# Designing a minibinder for a DUF2147 domain-containing protein from Alphaproteobacteria

Target sequence: MISANMIAAAVMLATPFPEARPLVPFEVDGDVGCHWTMHNKSEKWIRGGIGQGDEDPILDLVDHAFDGRGWAIDIPIEVSTGDPKRRLPAKGWASPDDKDSPGSLAFYMGPELRAMIGGATSVQIWSEGKPIFNANLAKTPSKAELDACVRPPTDPKDTDEE

Starting binder: MNKEYREKIIEEAEKLLGIKSPKFRELIVKFLEKMSEESLKNLLKVLKEANAEAESGSKKKKKRAKFFKRILWWRL

Structure prediction before any mutation:
Amino acid sequence: MISANMIAAAVMLATPFPEARPLVPFEVDGDVGCHWTMHNKSEKWIRGGIGQGDEDPILDLVDHAFDGRGWAIDIPIEVSTGDPKRRLPAKGWASPDDKDSPGSLAFYMGPELRAMIGGATSVQIWSEGKPIFNANLAKTPSKAELDACVRPPTDPKDTDEE
Amino acid sequence: MNKEYREKIIEEAEKLLGIKSPKFRELIVKFLEKMSEESLKNLLKVLKEANAEAESGSKKKKKRAKFFKRILWWRL
């Protein structure tokens, strides 16, 4: 016999990551930092974060718009936040789709990019002069907020240092 | 590509990613086993390019393979 409590618990265990956790410190296999995930009604997955000692945060866009690109680095892209005439260049890093996941495109947010993206309500990606992605944004964490979220590593020798 | 060759590519990618813990290795291997042979070869190429650039020398090396490891575990 399956009670209502057992059904509710099973549904909670199957639900995706809660939207209410915007800043999460991490330490995974020597990679120490802070990350966040943004869920919205358009079913776009946007995430980002920074590693300990990194200069620039990463924005990571996960969507079927990026399917079929395979693994690639240094893809020339442009980024805009509502005005298609105000686009900033970036270098994209692609990972492929598979049967369980959309493809993704990620890039480092240097000072100009994070100034434009901070406070923006949307983001667009352009490739070869054509728009390839558009999503609504909630407020994204600043570099300062991300840096403050990073915690000391549990085992310092697992952390890459220059 | 046969099973042995595929497994060899996966093992080389694990080394280039700098995977340290057995538990994390298990998760990544499961992810990589779902990929086509062409995708795995492409990953290996990209990881070699990323590691080569990191070794070219700068005051504060950018760990590009670490970037891919981070993106991979974010997808898990």

Every structure and binding change here is computed by a model, not measured.

## The D29 loop and helix 4

Q: Should we expect the binder swaps K20S/K62N/K66F/R70E to boost binding?

A: No, expect a large decline from the baseline, our best design so far, which for now is the starting binder. In helix 4, R70 forms salt bridges with target D31 and D54, whereas E70 only rests against target F26. F66 gains packing and S20 still holds target D29, but removing positive charge beside these acids may cost more.

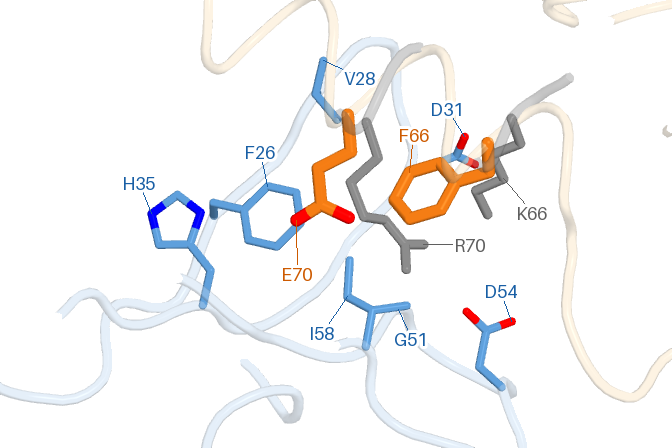
K66F/R70E near target F26, D31 and D54, with old side chains gray, new ones orange and target residues blue. Here and below, any dashes link polar atoms that lie close in one sampled model; the text goes by what most predictions agree on, which may be fewer bonds.

Q: Is there any binding benefit from S21T/F67H/R75L?

A: None, the variant is a predicted liability. F67 lies across target I58, W93, A106 and Y108, while the more polar H67 reaches only Y108. L75 cannot make the arginine's hydrogen bonds to target S95, P96 and P102. T21's extra hold on target D29 apparently fails to compensate.

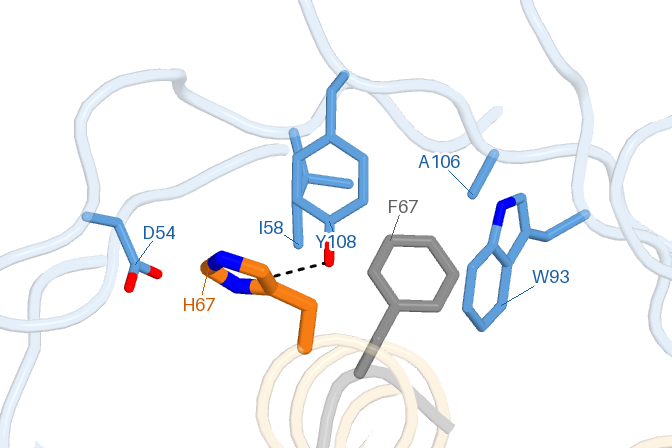
F67H with target I58, W93, A106 and Y108.

Q: If we introduce S21D/K61L/K69F/L72M, should the binder improve?

A: No, expect a steep decline, with no reliable binding position. F69 cannot keep the lysine's salt bridge to target D29, and D21 puts an acid beside that same acid. Repulsion is plausible, though we have no contacts to check.

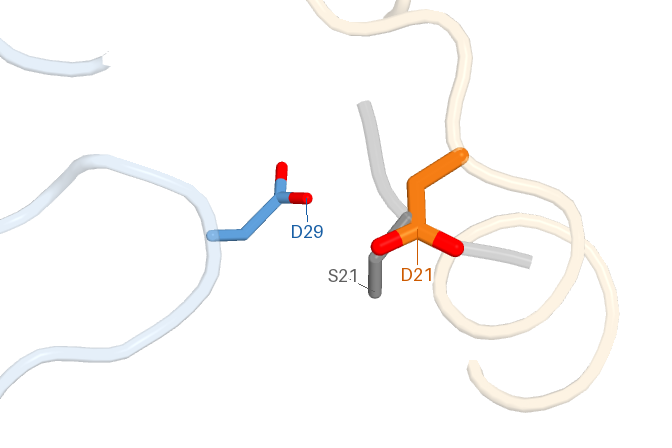
S21D beside target D29, with the variant laid onto the baseline's pose.

## The aromatic contacts

Q: Is S39Y/K62E/F68G/I71V bad news for binding?

A: Yes, predicted binding suffers badly, and the model cannot place the binder with confidence. Baseline F68 sits against target W71, I73 and W93. Glycine removes that side chain and tends to destabilize helices, making it a suspect, although Y39 also replaces a small hydrogen-bond partner of target W71.

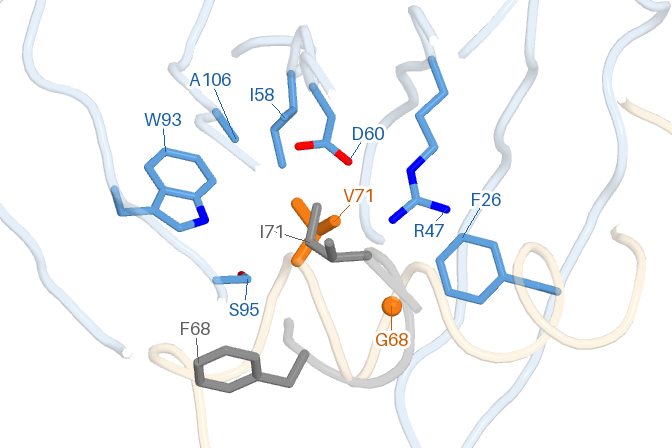
I71V/F68G with target I58, D60 and W93.

Q: Should we expect F24W/F67Y/W74Q to boost binding?

A: No, expect a decline. W24 keeps the contacts with target V28 and D29, but Y67 retains only target I58, perhaps because its hydroxyl fits this greasy patch poorly. W74 spreads over target H35, R47, G48, G49 and D60, while Q74 touches only R47. We cannot separate these losses here.

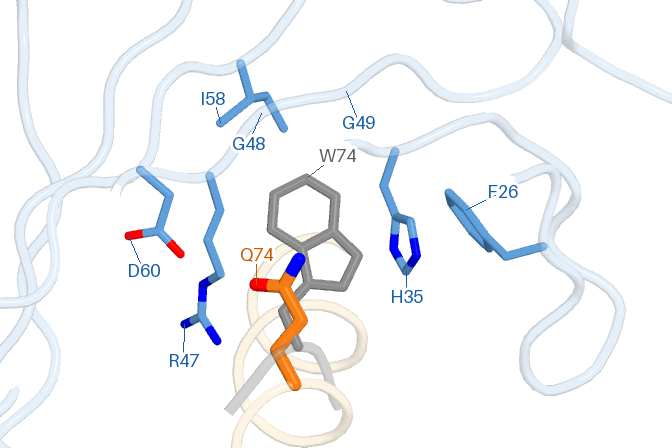
W74Q with target H35, R47, G48, G49 and D60.

Q: Does W73M/W74K/R75F bring any binding benefit?

A: None, it is a severe predicted liability, with no dependable pose. W73 loses the ring that covers target F26, V28 and H35, and R75 loses its hydrogen-bonding group. K74 may also bring a positive charge too near target R47.

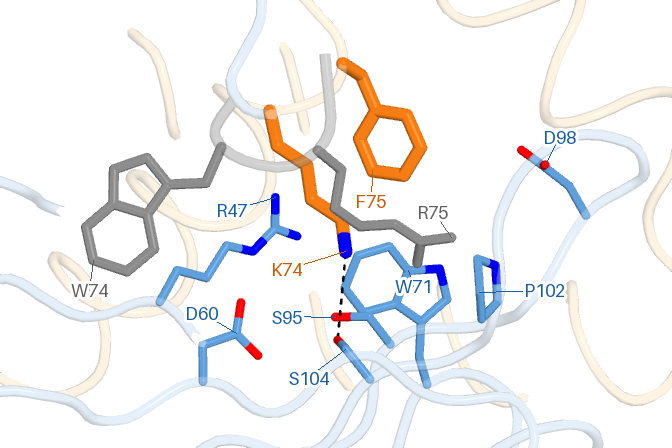
W74K/R75F with target R47, S95, D98 and P102.

Q: If we introduce K20S/F24Y/K63Y/K69R, should the binder improve?

A: No, expect a decline. S20, Y24 and R69 all still meet target D29, and Y63 newly reaches target D54, E55 and Y108. However, hydrogen bonds from K20 and K69 to the target backbone disappear, and W73 leaves target F26. Added contacts evidently need not mean a better prediction.

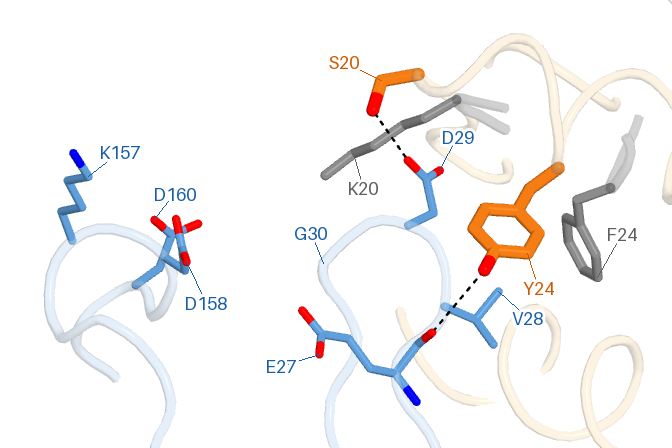
F24Y/K20S with target V28, D29 and D158.

## Around target W93 and W71

Q: Is K60N/R64V/I71L bad news for binding?

A: Yes, predicted binding suffers greatly. V64 still touches target W93 but gives up the salt bridge to target D74. I71 rests on target D60, whereas L71 only grazes target W93, S95 and A106. Either change could matter, and position 60 has no lasting contact before or after.

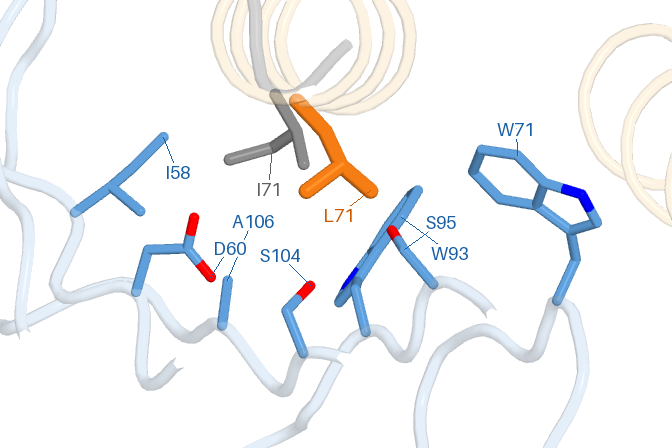
I71L with target D60, W93, S95 and A106.

Q: Should we expect L43A/K60R/K62E to boost binding?

A: No, expect a large decline. Positions 60 and 62 make no stable contact. In helix 3, A43 still touches target W71, but binder S39 and L72 lose their hold on it. The larger leucine may support the whole cradle around that ring.

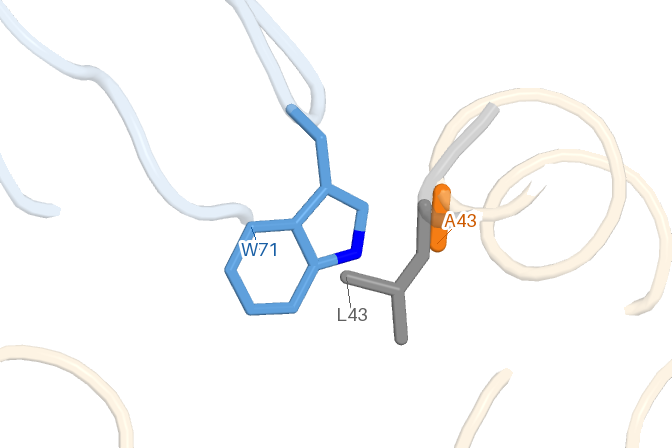
L43A beside target W71.

Q: Is there any binding benefit from K60E/F68L/W73R?

A: None, it is a major predicted liability, and no convincing complex forms. The variant removes the rings that meet target W71, I73 and W93 on one side, and F26, V28 and H35 on the other. A smaller leucine and a charged arginine probably cover these surfaces poorly.

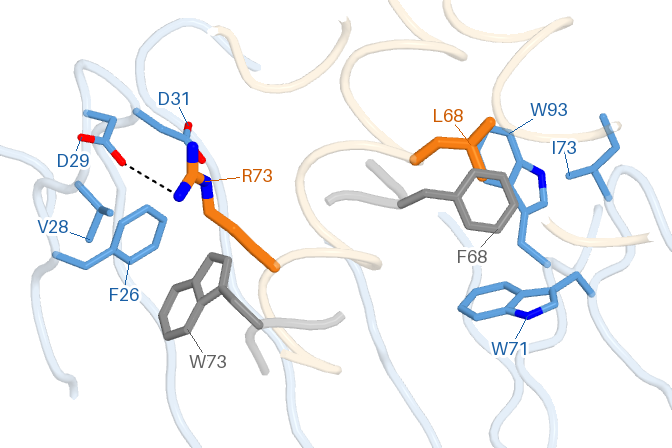
W73R/F68L with target F26, V28, W71, I73 and W93.

Q: If we introduce I19Y/S21Y/V46Q/L72R, should the binder improve?

A: No, expect a sharp decline and an uncertain placement. V46 and L72 both pack against target W71, so polar replacements may spoil a hydrophobic contact. The tyrosines could also crowd the binder loop beside target D29.

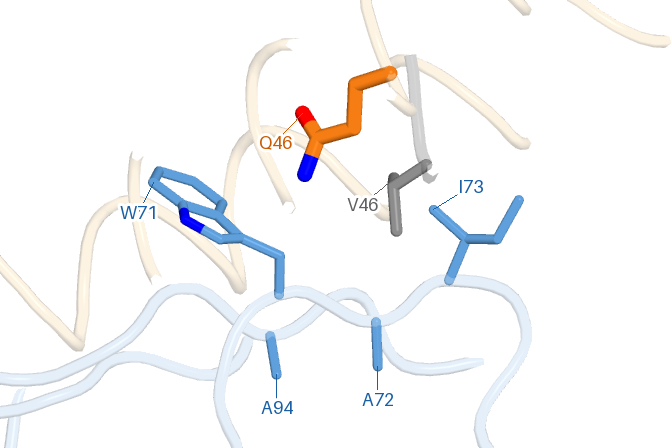
V46Q with target W71, A72 and I73, the variant laid onto the baseline's pose.

Q: Is K34W/L43Y/K66R bad news for binding?

A: Yes, predicted binding falls heavily, without a trustworthy pose. W34 cannot form the salt bridge from helix 2 to target D100, and Y43 may be too bulky beside target W71. K66R, next to target D31, looks milder but is not tested alone.

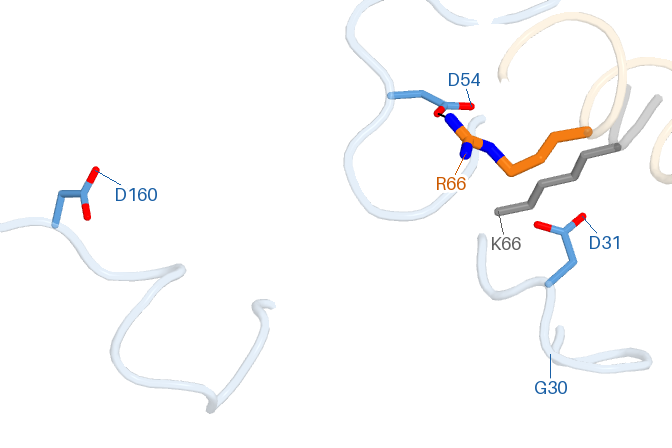
K66R with target D31 and D54.

## The I58 surface and its neighbors

Q: Should we expect G18Q/F67M/W74Q to boost binding?

A: Yes, a boost is likely, and this variant becomes the baseline. Flexible, nonpolar M67 keeps target I58, W93, A106 and Y108, which histidine and tyrosine do not manage. Q18, like the glycine, only brushes target D29. Q74 again touches only target R47, so the tryptophan is dispensable in this setting.

Binder K20 gains a salt bridge to target D31, while R70 loses its bridges to target D31 and D54. Since W74Q also appears in a losing variant, its companions seem to matter, but no single swap earns the credit.

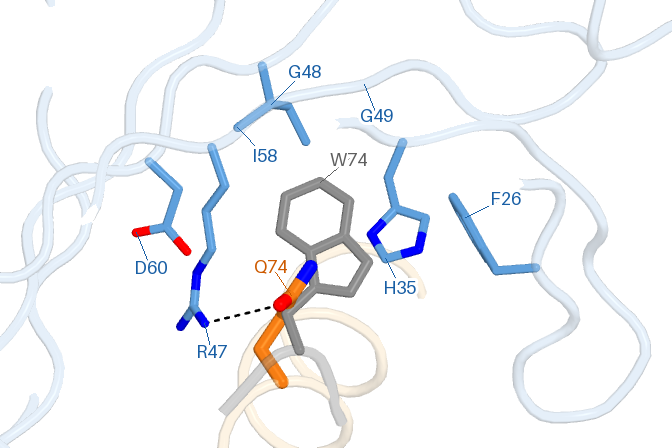
W74Q with target H35, R47 and D60.

Q: Does F24W/F68V/R75A bring any binding benefit?

A: None, it is a large predicted liability, and the binder shifts position. W24 preserves its contacts, but V68 no longer reaches target I73 or W93. A75 loses the hydrogen bonds to target S95 and P96 and the salt bridge to target D98. Both side chains are probably too short.

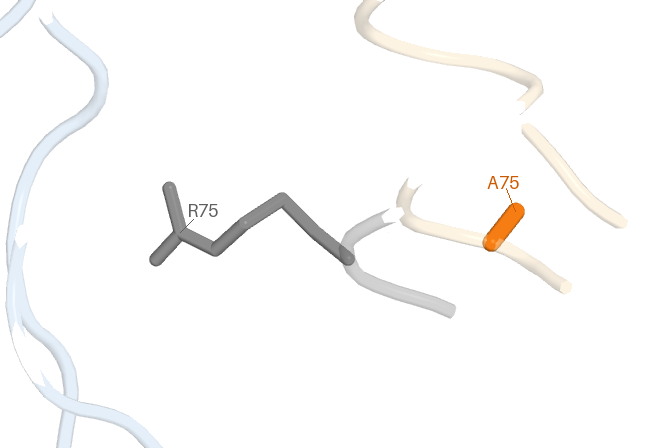
R75A, with the baseline binder laid onto the variant's pose and no target residues drawn.

## Helix 3 and the opposite flank

Q: If we introduce S39D/N42S/K45E/R70Y, should the binder improve?

A: Yes, improvement is expected, and these swaps join the baseline. R70, by now only resting on target F26, becomes a tyrosine lying against target G48, I58 and D60. Its ring may fill some of the surface that W74 once covered.

D39 trades a hydrogen bond to target W71 for contact with target P96, S42 keeps the asparagine's hold on W71, and E45 has no steady partner. Binder F31 and V46 also gain packing on target W71 and W93, respectively. The gain belongs to the set.

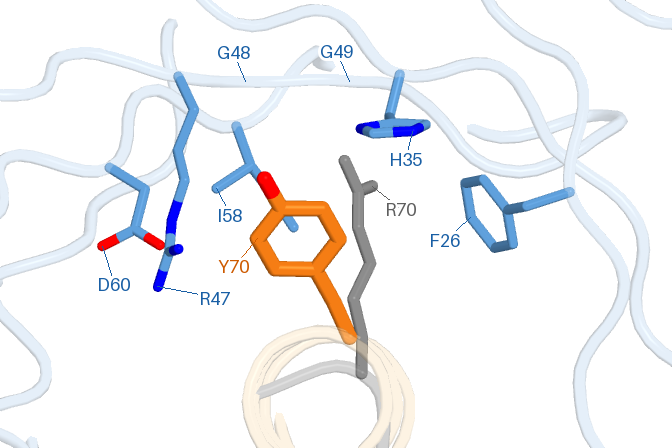
R70Y with target F26, G48, I58 and D60.

Q: Is R25K/E49K/A65N bad news for binding?

A: Yes, predicted binding suffers, so the baseline stays. K49 keeps target I73 and removes a like-charge pairing with target D74, which sounds helpful. But binder E53 now approaches that acid, F31 and V46 lose their recent gains, and K63 loses a salt bridge to target D56. Positions 25 and 65 make no steady contact, so the cause is unclear.

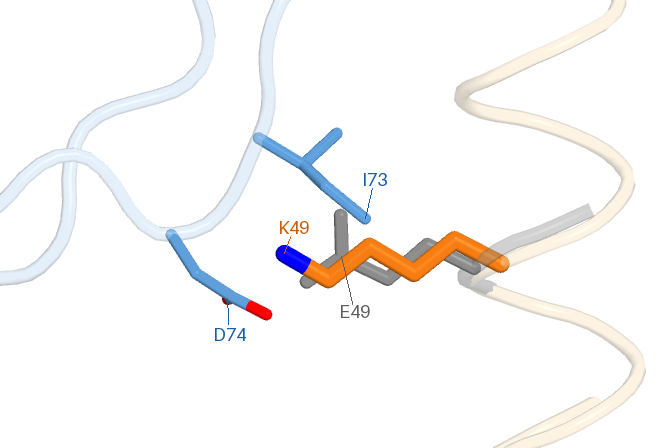
E49K with target I73 and D74.

## What the target wants

The best design carries G18Q/S39D/N42S/K45E/F67M/R70Y/W74Q. It is predicted to bind far better than the start, with a confidently modelled interface.

Final binder: MNKEYREKIIEEAEKLLQIKSPKFRELIVKFLEKMSEEDLKSLLEVLKEANAEAESGSKKKKKRAKMFKYILWQRL

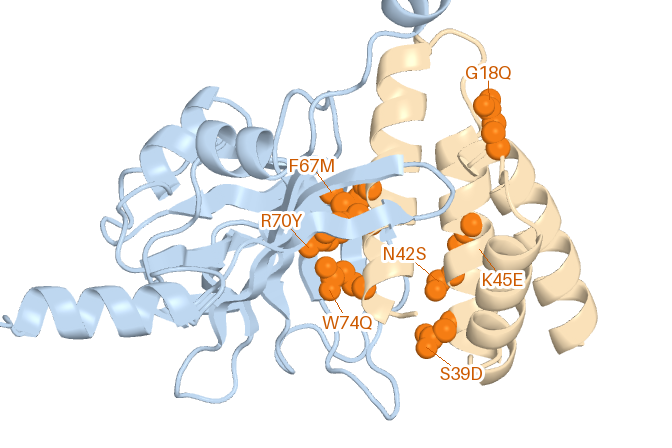
The final complex, with the target pale blue, the binder pale orange and the changed side chains as orange spheres.

Because swaps always come in groups, each preference is an inference. The predictions favor a hydrophobic center: binder F31, M35, L43, V46 and I71 around target W71, F68 on target W93, and methionine at 67 across target I58, W93, A106 and Y108. They favor rings at binder 24 and 73 against target V28, and tyrosine at 70 alongside the smaller glutamine at 74.

Around that center, they favor positive side chains facing the target's acids: binder K69 with D29 and D31, R64 with D74, K34 with D100, and R75 with D98. The binder loop at 20 and 21 holds target D29 through backbone hydrogen bonds.

The predictions argue against shrinking binder F68, replacing W73 or R75, putting histidine or tyrosine at 67, resizing L43, or placing polar side chains at 46 and 72. They also caution against judging a swap by one repaired charge pair, since contacts elsewhere can loosen at the same time.